User: The target is a PadR family transcriptional regulator from a Candidatus Bathyarchaeota archaeon.

Target sequence: MSENTHSELRRRFVRSFLDLIVLRMLLDEPLWGYRIMSRMMEAYGIKVGPPVIYPLLESLESEGLLECNEIYEGKRKRKVYNTTPLGVEKIKQFADVLGEFSGSV

Starting nanobody, numbered sequentially: EVQLVESGGGLVQPGGSLRLSCAASGRPISEYTMGWFRQAPGQEREFVALIYTVGGDPDYSDSAKGRFTISRDNAKNTVYLQMNSLKPEDTGVYFCAAFGRLGSPRIYWGQGTQVTVSS

Predicted starting complex, target first:
């Protein structure tokens, strides 16, 4: 069915560029890890679980593409992430690449 | 840039209610994830509630769920915290926060407003 093909292509696109999609999402609004997962489902219809999202966030933070604010809830620390200026530059590079492909199809 | 001024704190008996206000200036609050935090003496400033710029339910700490409601009025550039069923454990200084966007300070804080819950 054509809907299955469209859904499969969207899933592949999102999974292939998850880091950049997350960077773009966190440019718009700082979010916790679990809120990022729910926003992925709401915005793209894609289930992304903790074993995928948390290592990704850690990797992006270590690369300087994300930063976080540590805040407390009782004795627990929680992280709210947002995209850095370096992350914005990476999003811009991605947008340039997409523009090249869009123009050629 | 955004400046935040809290008000509405005071002394209240256990079981009572208070409504905190956070008036913002300099920038529209519609541009920020807004939050309320509190700090008791000798403790870290802890999360109470967050309200996002885009849809979705607000987030609450476990201690706030079911008793506190965060809301925003973008036209008045003001964020509120309705606190019901107050307990002595809710005593502390309550701070309004605006989570910074790209290239800005990470969190903008107000001066705080004291809430005291005691007999």
């Amino acid at each position: 069915m054509s809907e299955n093909t469209h859904s499969e292509l969207r899933r592949r696109f999102v999974r292939s560029f998850l880091d950049l999609i997350v960077l773009r999402m966190l440019l718009d609004e700082p979010l916790w890890g679990y809120r990022i997962m729910s926003r992925m489902m709401e915005a793209y219809g894609i289930k992304v679980g903790p074993p995928v999202i948390y290592p990704l966030l850690e990797s992006l933070e270590s690369e300087g593409l994300l930063e976080c604010n540590e805040i407390y809830e009782g004795k627990r620390k929680r992280k709210v992430y947002n995209t850095t200026p370096l992350g914005v530059e990476k999003i811009k590079q991605f947008a340039d690449v997409l523009g090249e492909f869009s123009g050629s199809v | 840039e955004v400046q935040l001024v809290e008000s509405g704190g005071g002394l209240v008996q256990p079981g009572g209610s208070l409504r905190l206000s956070c008036a913002a200036s300099g920038r529209p609050i519609s541009e920020y994830t807004m939050g309320w935090f509190r700090q008791a003496p000798g403790q870290e400033r802890e999360f109470v509630a967050l309200i996002y710029t885009v849809g979705g339910d607000p987030d609450y700490s476990d201690s706030a769920k079911g008793r506190f409601t965060i809301s925003r009025d973008n036209a008045k550039n003001t964020v509120y915290l309705q606190m019901n069923s107050l307990k002595p454990e809710d005593t502390g200084v309550y701070f309004c926060a605006a989570f910074g966007r790209l290239g800005s300070p990470r969190i903008y804080w107000g001066q705080g407003t004291q809430v005291t819950v005691s007999s």

Advisor: All structures and outcomes here are predictions from a structural model, unverified by experiment.

User: Can you tell me whether T33I+G103N improves this binder's affinity?

Advisor: No, predicted affinity drops. The binder's T33 in CDR1 only grazes target E29 and P30, and its G103 in CDR3 grazes target P85. The variant cannot be placed reliably, and such light contacts don't explain why.

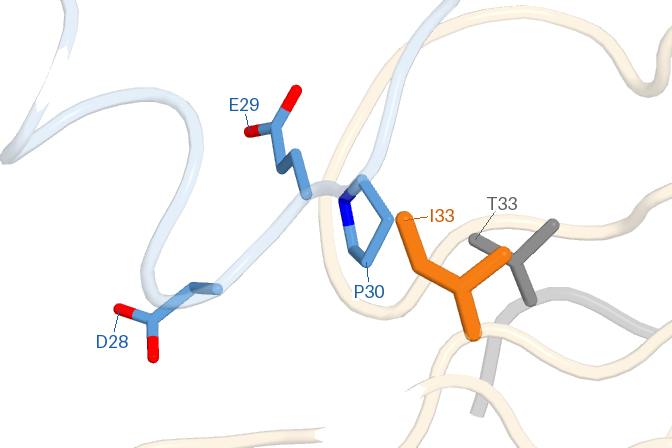
T33I near target D28, E29 and P30, with the old side chain gray, the new one orange and target residues blue. These views use one predicted model apiece and draw its polar contacts as dashes; the discussion ignores those that don't recur across predictions.

User: After L102G+P105A, how well does it bind?

Advisor: Probably better than before. In CDR3, glycine gives up L102's hydrophobic contact with target L27 and V88. P105 has no steady partner, whereas A105 rests against target E67 and hydrogen-bonds through its backbone to E67 and N69. Binder R106 loses its contacts with both, including the E67 salt bridge. Alanine has the backbone NH that proline lacks and glycine adds flexibility, so together they may let the loop settle against this strand. This becomes the current lead.

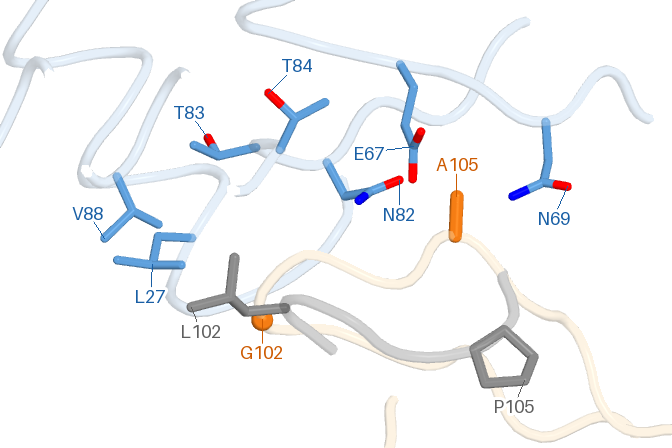
L102G+P105A among target L27, E67, N69, T83 and V88.

User: So if I introduce D59N+G103R+A105S, does binding go down?

Advisor: Yes, it is predicted to drop sharply, with no dependable binding arrangement. Asparagine removes the charge behind CDR2 D59's salt bridge to target R35. The other replacements alter CDR3 where G103 pairs backbones with target T83 and A105 meets target E67 and N69. Any of them could be responsible.

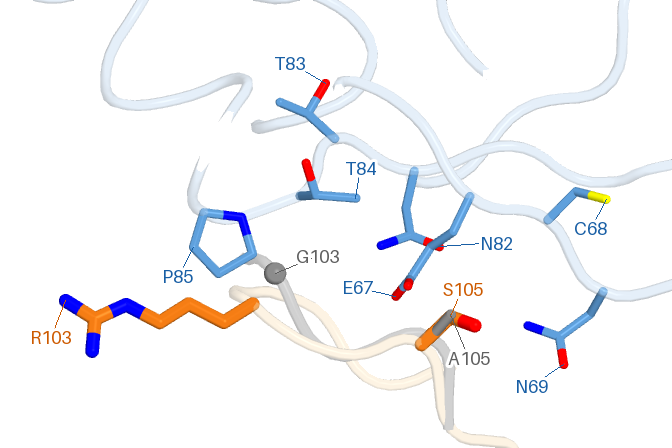
A105S and G103R overlaid on the earlier pose, near target E67, N69 and T83.

User: Does T53S+G103K improve affinity?

Advisor: No, predicted affinity falls steeply. In the current lead, CDR2's T53 hydrogen-bonds to target E29 through both backbone and side chain. Serine keeps the hydroxyl, while lysine adds bulk and charge beside target T83. The model finds no convincing complex, leaving the cause unclear.

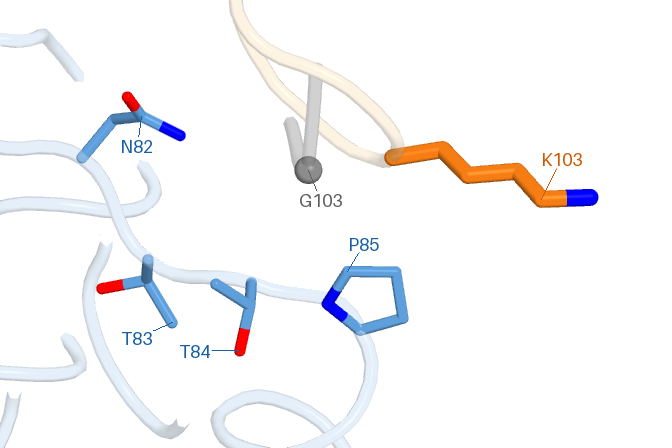
G103K beside target N82, T83, T84 and P85.

User: How well does it bind after P58T+G103K?

Advisor: Probably about as well as before. CDR2's P58 only brushes target R35, whereas T58 makes a backbone hydrogen bond to it. Binder D57 trades its own backbone bond to R35 for salt bridges with target R35 and R39, though it also nears the like-charged E42. K103 loses the bond to target T83 and just grazes P85. Gains and losses may cancel, and the current lead stays.

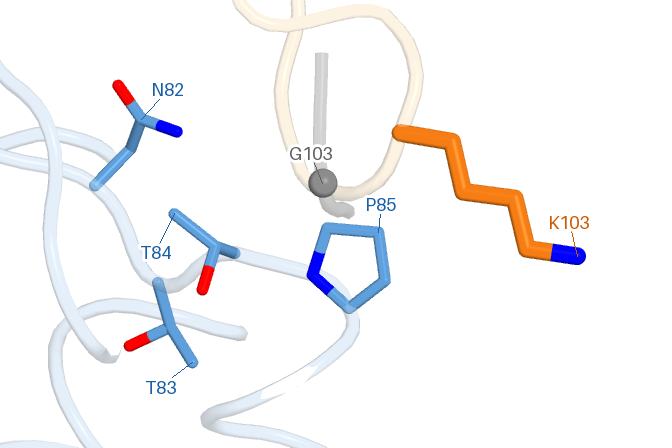
G103K with target T83, P85 and their neighbours.

User: If I introduce T53S+G100S, does binding go down?

Advisor: Yes, it is expected to drop. S53 preserves the hydrogen bonds to target E29, and CDR3 position 100 goes from brushing target P30 to a backbone bond with target N82. These contacts don't account for the loss.

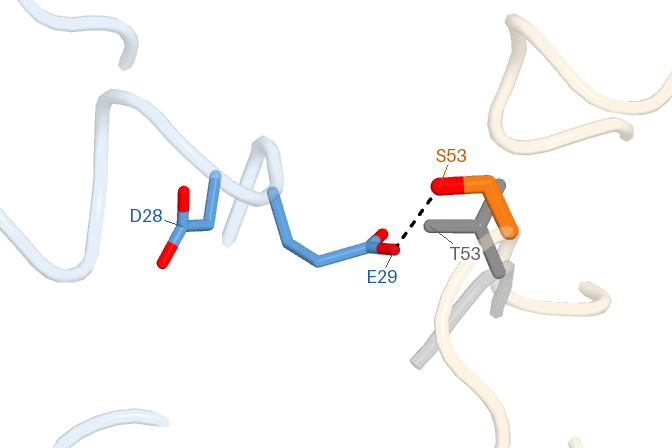
T53S beside target D28 and E29.

User: Can you tell me whether T33V+T53W+G103R improves affinity?

Advisor: No, computed affinity drops greatly, and the binder's position becomes uncertain. In the current lead, both T33 and T53 hydrogen-bond to target E29. Valine and tryptophan remove the hydroxyls that suit this carboxylate, and arginine may also disturb the backbone pairing with target T83.

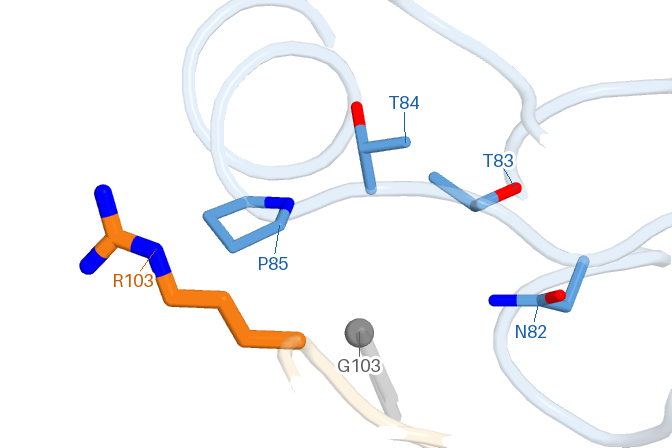
G103R superimposed on the earlier pose, near target N82, T83 and P85.

User: After Y52W+T53L+D59S, how well does it bind?

Advisor: Probably far less well, and no trustworthy pose emerges. All three lie in CDR2. Y52 nestles against target E29, L31 and R35, where tryptophan may not fit. Leucine cannot offer T53's hydroxyl to E29, and serine cannot keep D59's salt bridge to R35.

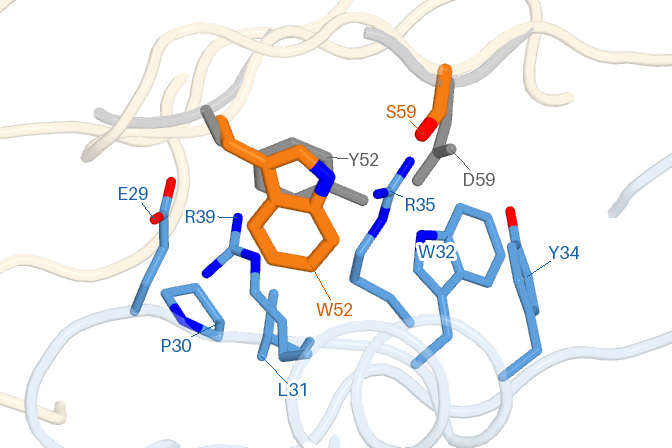
Y52W and D59S laid onto the earlier pose, facing target E29, L31, W32 and R35.

User: So with D57Y+G102Y+A105Y, does binding go down?

Advisor: Yes, the prediction is a large drop, without a reliable complex. The binder's D57 and A105 hydrogen-bond through their backbones, to target R35 and to target E67 and N69 respectively, while G102 skims target L27 and T83. Large aromatic rings may obstruct such close approaches.

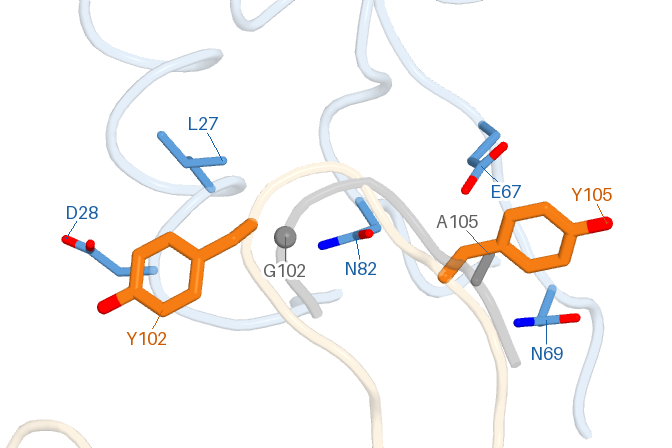
A105Y and G102Y near target L27, E67, N69 and N82.

User: Does P58T+F99L+R106D improve affinity?

Advisor: Yes, predicted affinity improves. T58 again bonds to target R35, and binder D57 again swaps its backbone bond for salt bridges to target R35 and R39, a good match for this basic helix. In CDR3, L99 keeps F99's contact with target P30 but loses V80. Neither arginine nor aspartate at 106 has a steady partner. Binder T33 moves from bonding target E29 to leaning on P30, and A105 loses its bond to target E67. No replacement can take sole credit, and all three carry forward into the current lead.

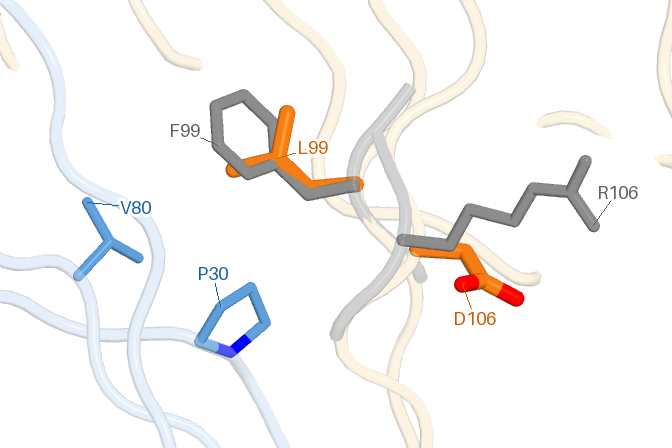
F99L and R106D, with target P30 and V80.

User: How well does it bind after L50P+G100T+I107Y?

Advisor: Probably much less well, with no credible placement. CDR2's L50 sits against target W32, and proline could distort its strand. In CDR3, G100 now makes a backbone bond to target N82 and I107 lies against target N69, and larger side chains might disturb both.

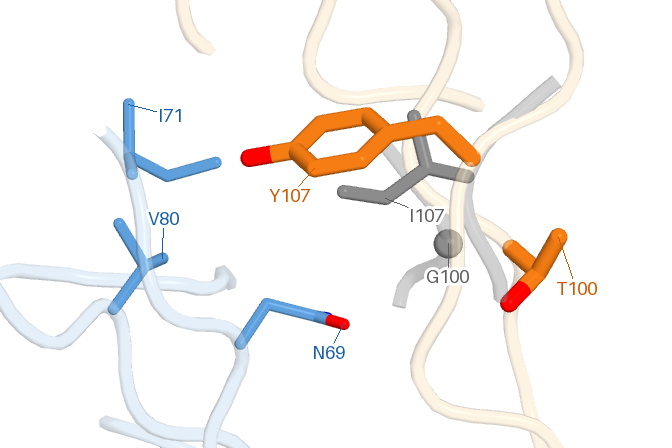
I107Y and G100T overlaid on the earlier pose, near target N69, I71 and V80.

User: If I introduce G100L+G103K, does binding go down?

Advisor: Yes, modelled binding drops sharply. L100 loses the bond to target N82 and merely brushes P30. Position 103 goes from skimming target L27, T83 and P85 to skimming N82. Binder S104 and A105 also let go of N82, and T33 leaves P30. Replacing both glycines seems to unseat CDR3.

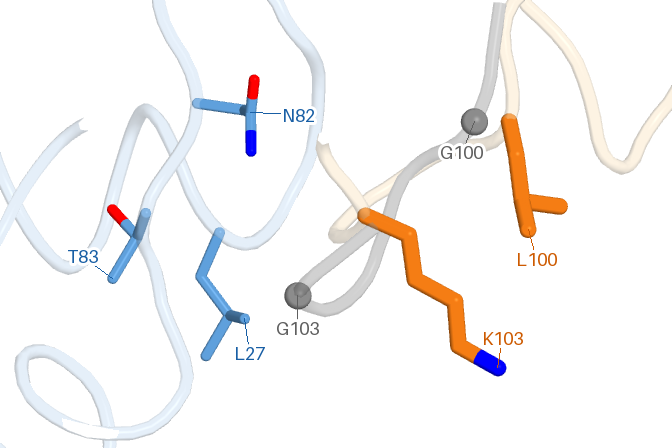
G103K and G100L near target L27, N82 and T83.

User: Can you tell me whether Y32L+T53S+A105P improves affinity?

Advisor: No, predicted affinity is far lower. CDR1 position 32 has no steady partner either way, and S53 still bonds to target E29. P105 stays against target E67 but loses the N69 backbone bond and the N82 contact, while binder G100 and S104 lose their bonds to N82. Binder V54 gains a backbone bond to target R39. Proline's rigidity and missing NH are plausible causes, though its effect isn't isolated.

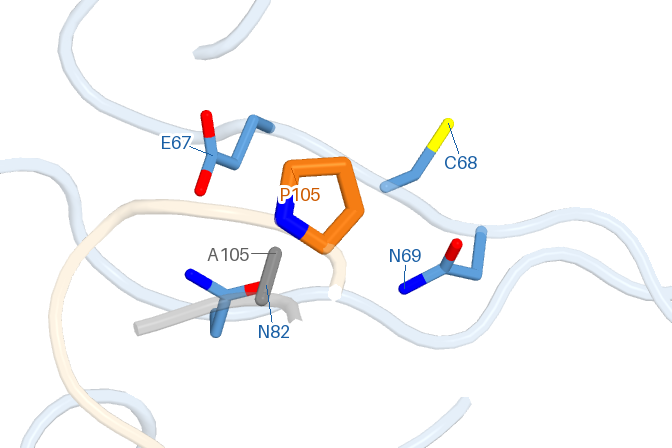
A105P beside target E67, N69 and N82.

User: After G100S+A105L, how well does it bind?

Advisor: Probably less well than before. L105 lies against target P30, N69 and N82 but gives up alanine's backbone bond to N69 and its E67 contact. Binder S100 and S104 lose their bonds to N82, T53 loses its side-chain bond to target E29, and T33 leaves P30. Binder R101 gains contact with E29, but the added packing apparently cannot make up for the hydrogen bonds.

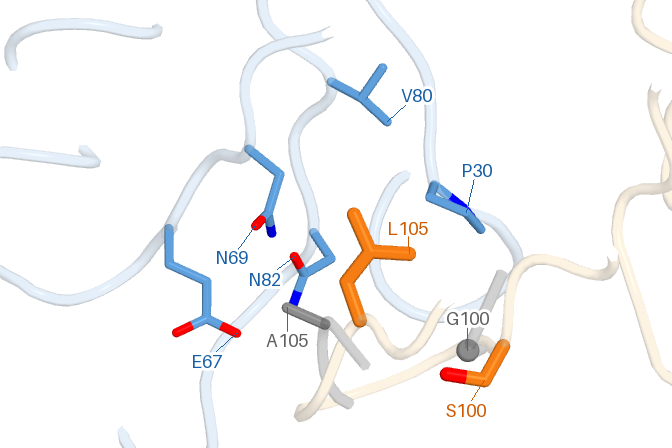
A105L and G100S among target P30, E67, N69 and N82.

User: So if I introduce L50I+Y52S+G103L, does binding go down?

Advisor: Yes, a steep fall is predicted, and the pose is unresolved. Binder L50 and Y52 both engage target W32. Isoleucine reshapes one contact, and serine removes the ring that covers target E29 and L31 and positions a hydroxyl at W32. Leucine also adds bulk near target T83.

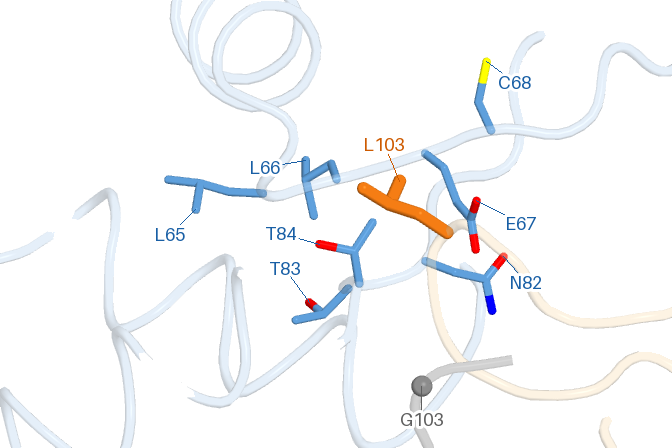
G103L superimposed on the earlier pose, near target E67, N82 and T83.

User: Does T33V+A105L improve affinity?

Advisor: No, predicted affinity drops greatly, with no clear binding arrangement. Valine resembles T33 in shape, so the binder's contact with target P30 doesn't explain much. Leucine may again upset alanine's close fit against target E67, N69 and N82.

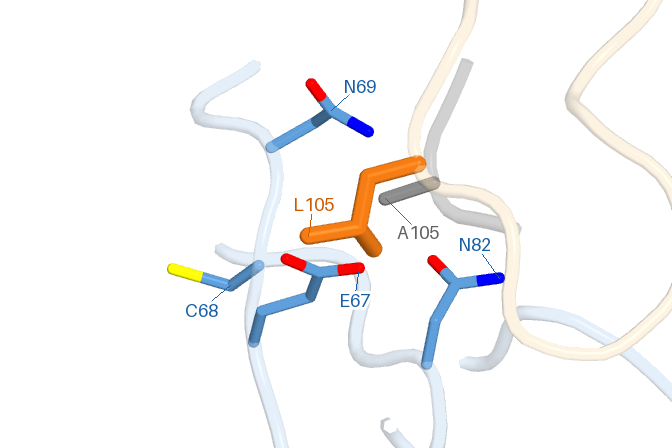
A105L laid onto the earlier pose, beside target E67, N69 and N82.

User: How well does it bind after D59P+G103S?

Advisor: Probably far less well, and the model cannot settle on a complex. Binder D59 hydrogen-bonds to target W32 and Y34 and forms a salt bridge with R35, none of which proline's side chain can do. Serine may also restrict CDR3 near target T83.

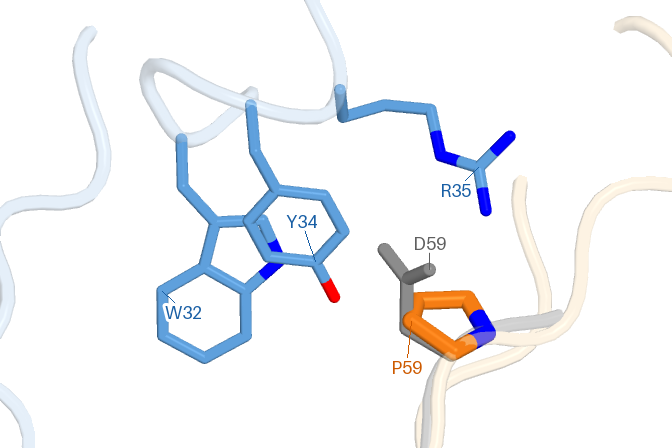
D59P overlaid on the earlier pose, facing target W32, Y34 and R35.

User: Which design is best overall, and what does this target want?

Advisor: The best carries P58T+F99L+L102G+P105A+R106D. It is predicted to bind far better than the start, with moderate confidence in its interface.

Its sequence is: EVQLVESGGGLVQPGGSLRLSCAASGRPISEYTMGWFRQAPGQEREFVALIYTVGGDTDYSDSAKGRFTISRDNAKNTVYLQMNSLKPEDTGVYFCAALGRGGSADIYWGQGTQVTVSS

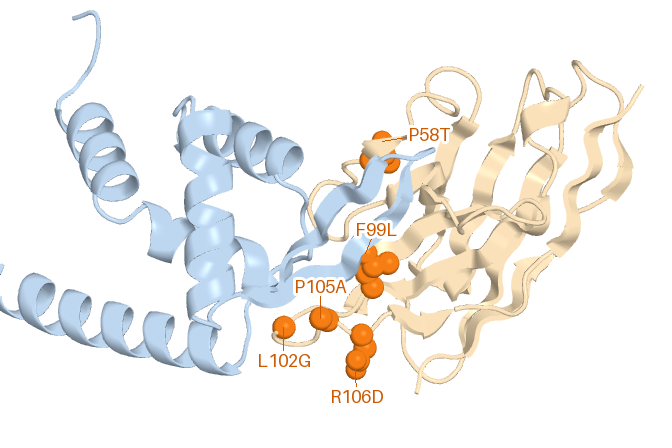
The final complex, with the target pale blue, the binder pale orange and side chains differing from the start as orange spheres.

In CDR2, the predictions favor acidic D57 and D59 facing target R35 and R39, with T58's backbone also reaching R35. They favor hydrophobic L50 and aromatic Y52 around target W32, and T53's hydroxyl at target E29. Binder T33 and L99 rest against target P30. Framework residues F37, E44, E46, F47, S61 and D62 meet target I71 through G74, though their importance is untested.

In CDR3, they favor small residues that let the backbone approach the target: G100 and S104 at N82, G102 at L27, and A105 at N69, where I107 also sits. Glycine is the safer choice at 103, although lysine is tolerated alongside P58T.

The predictions discourage bulk at binder positions 100 and 105, proline at 105, hydrophobic replacements for T33 or T53, and giving up Y52 or D59's charge. Because replacements always come in groups, these preferences remain inferences.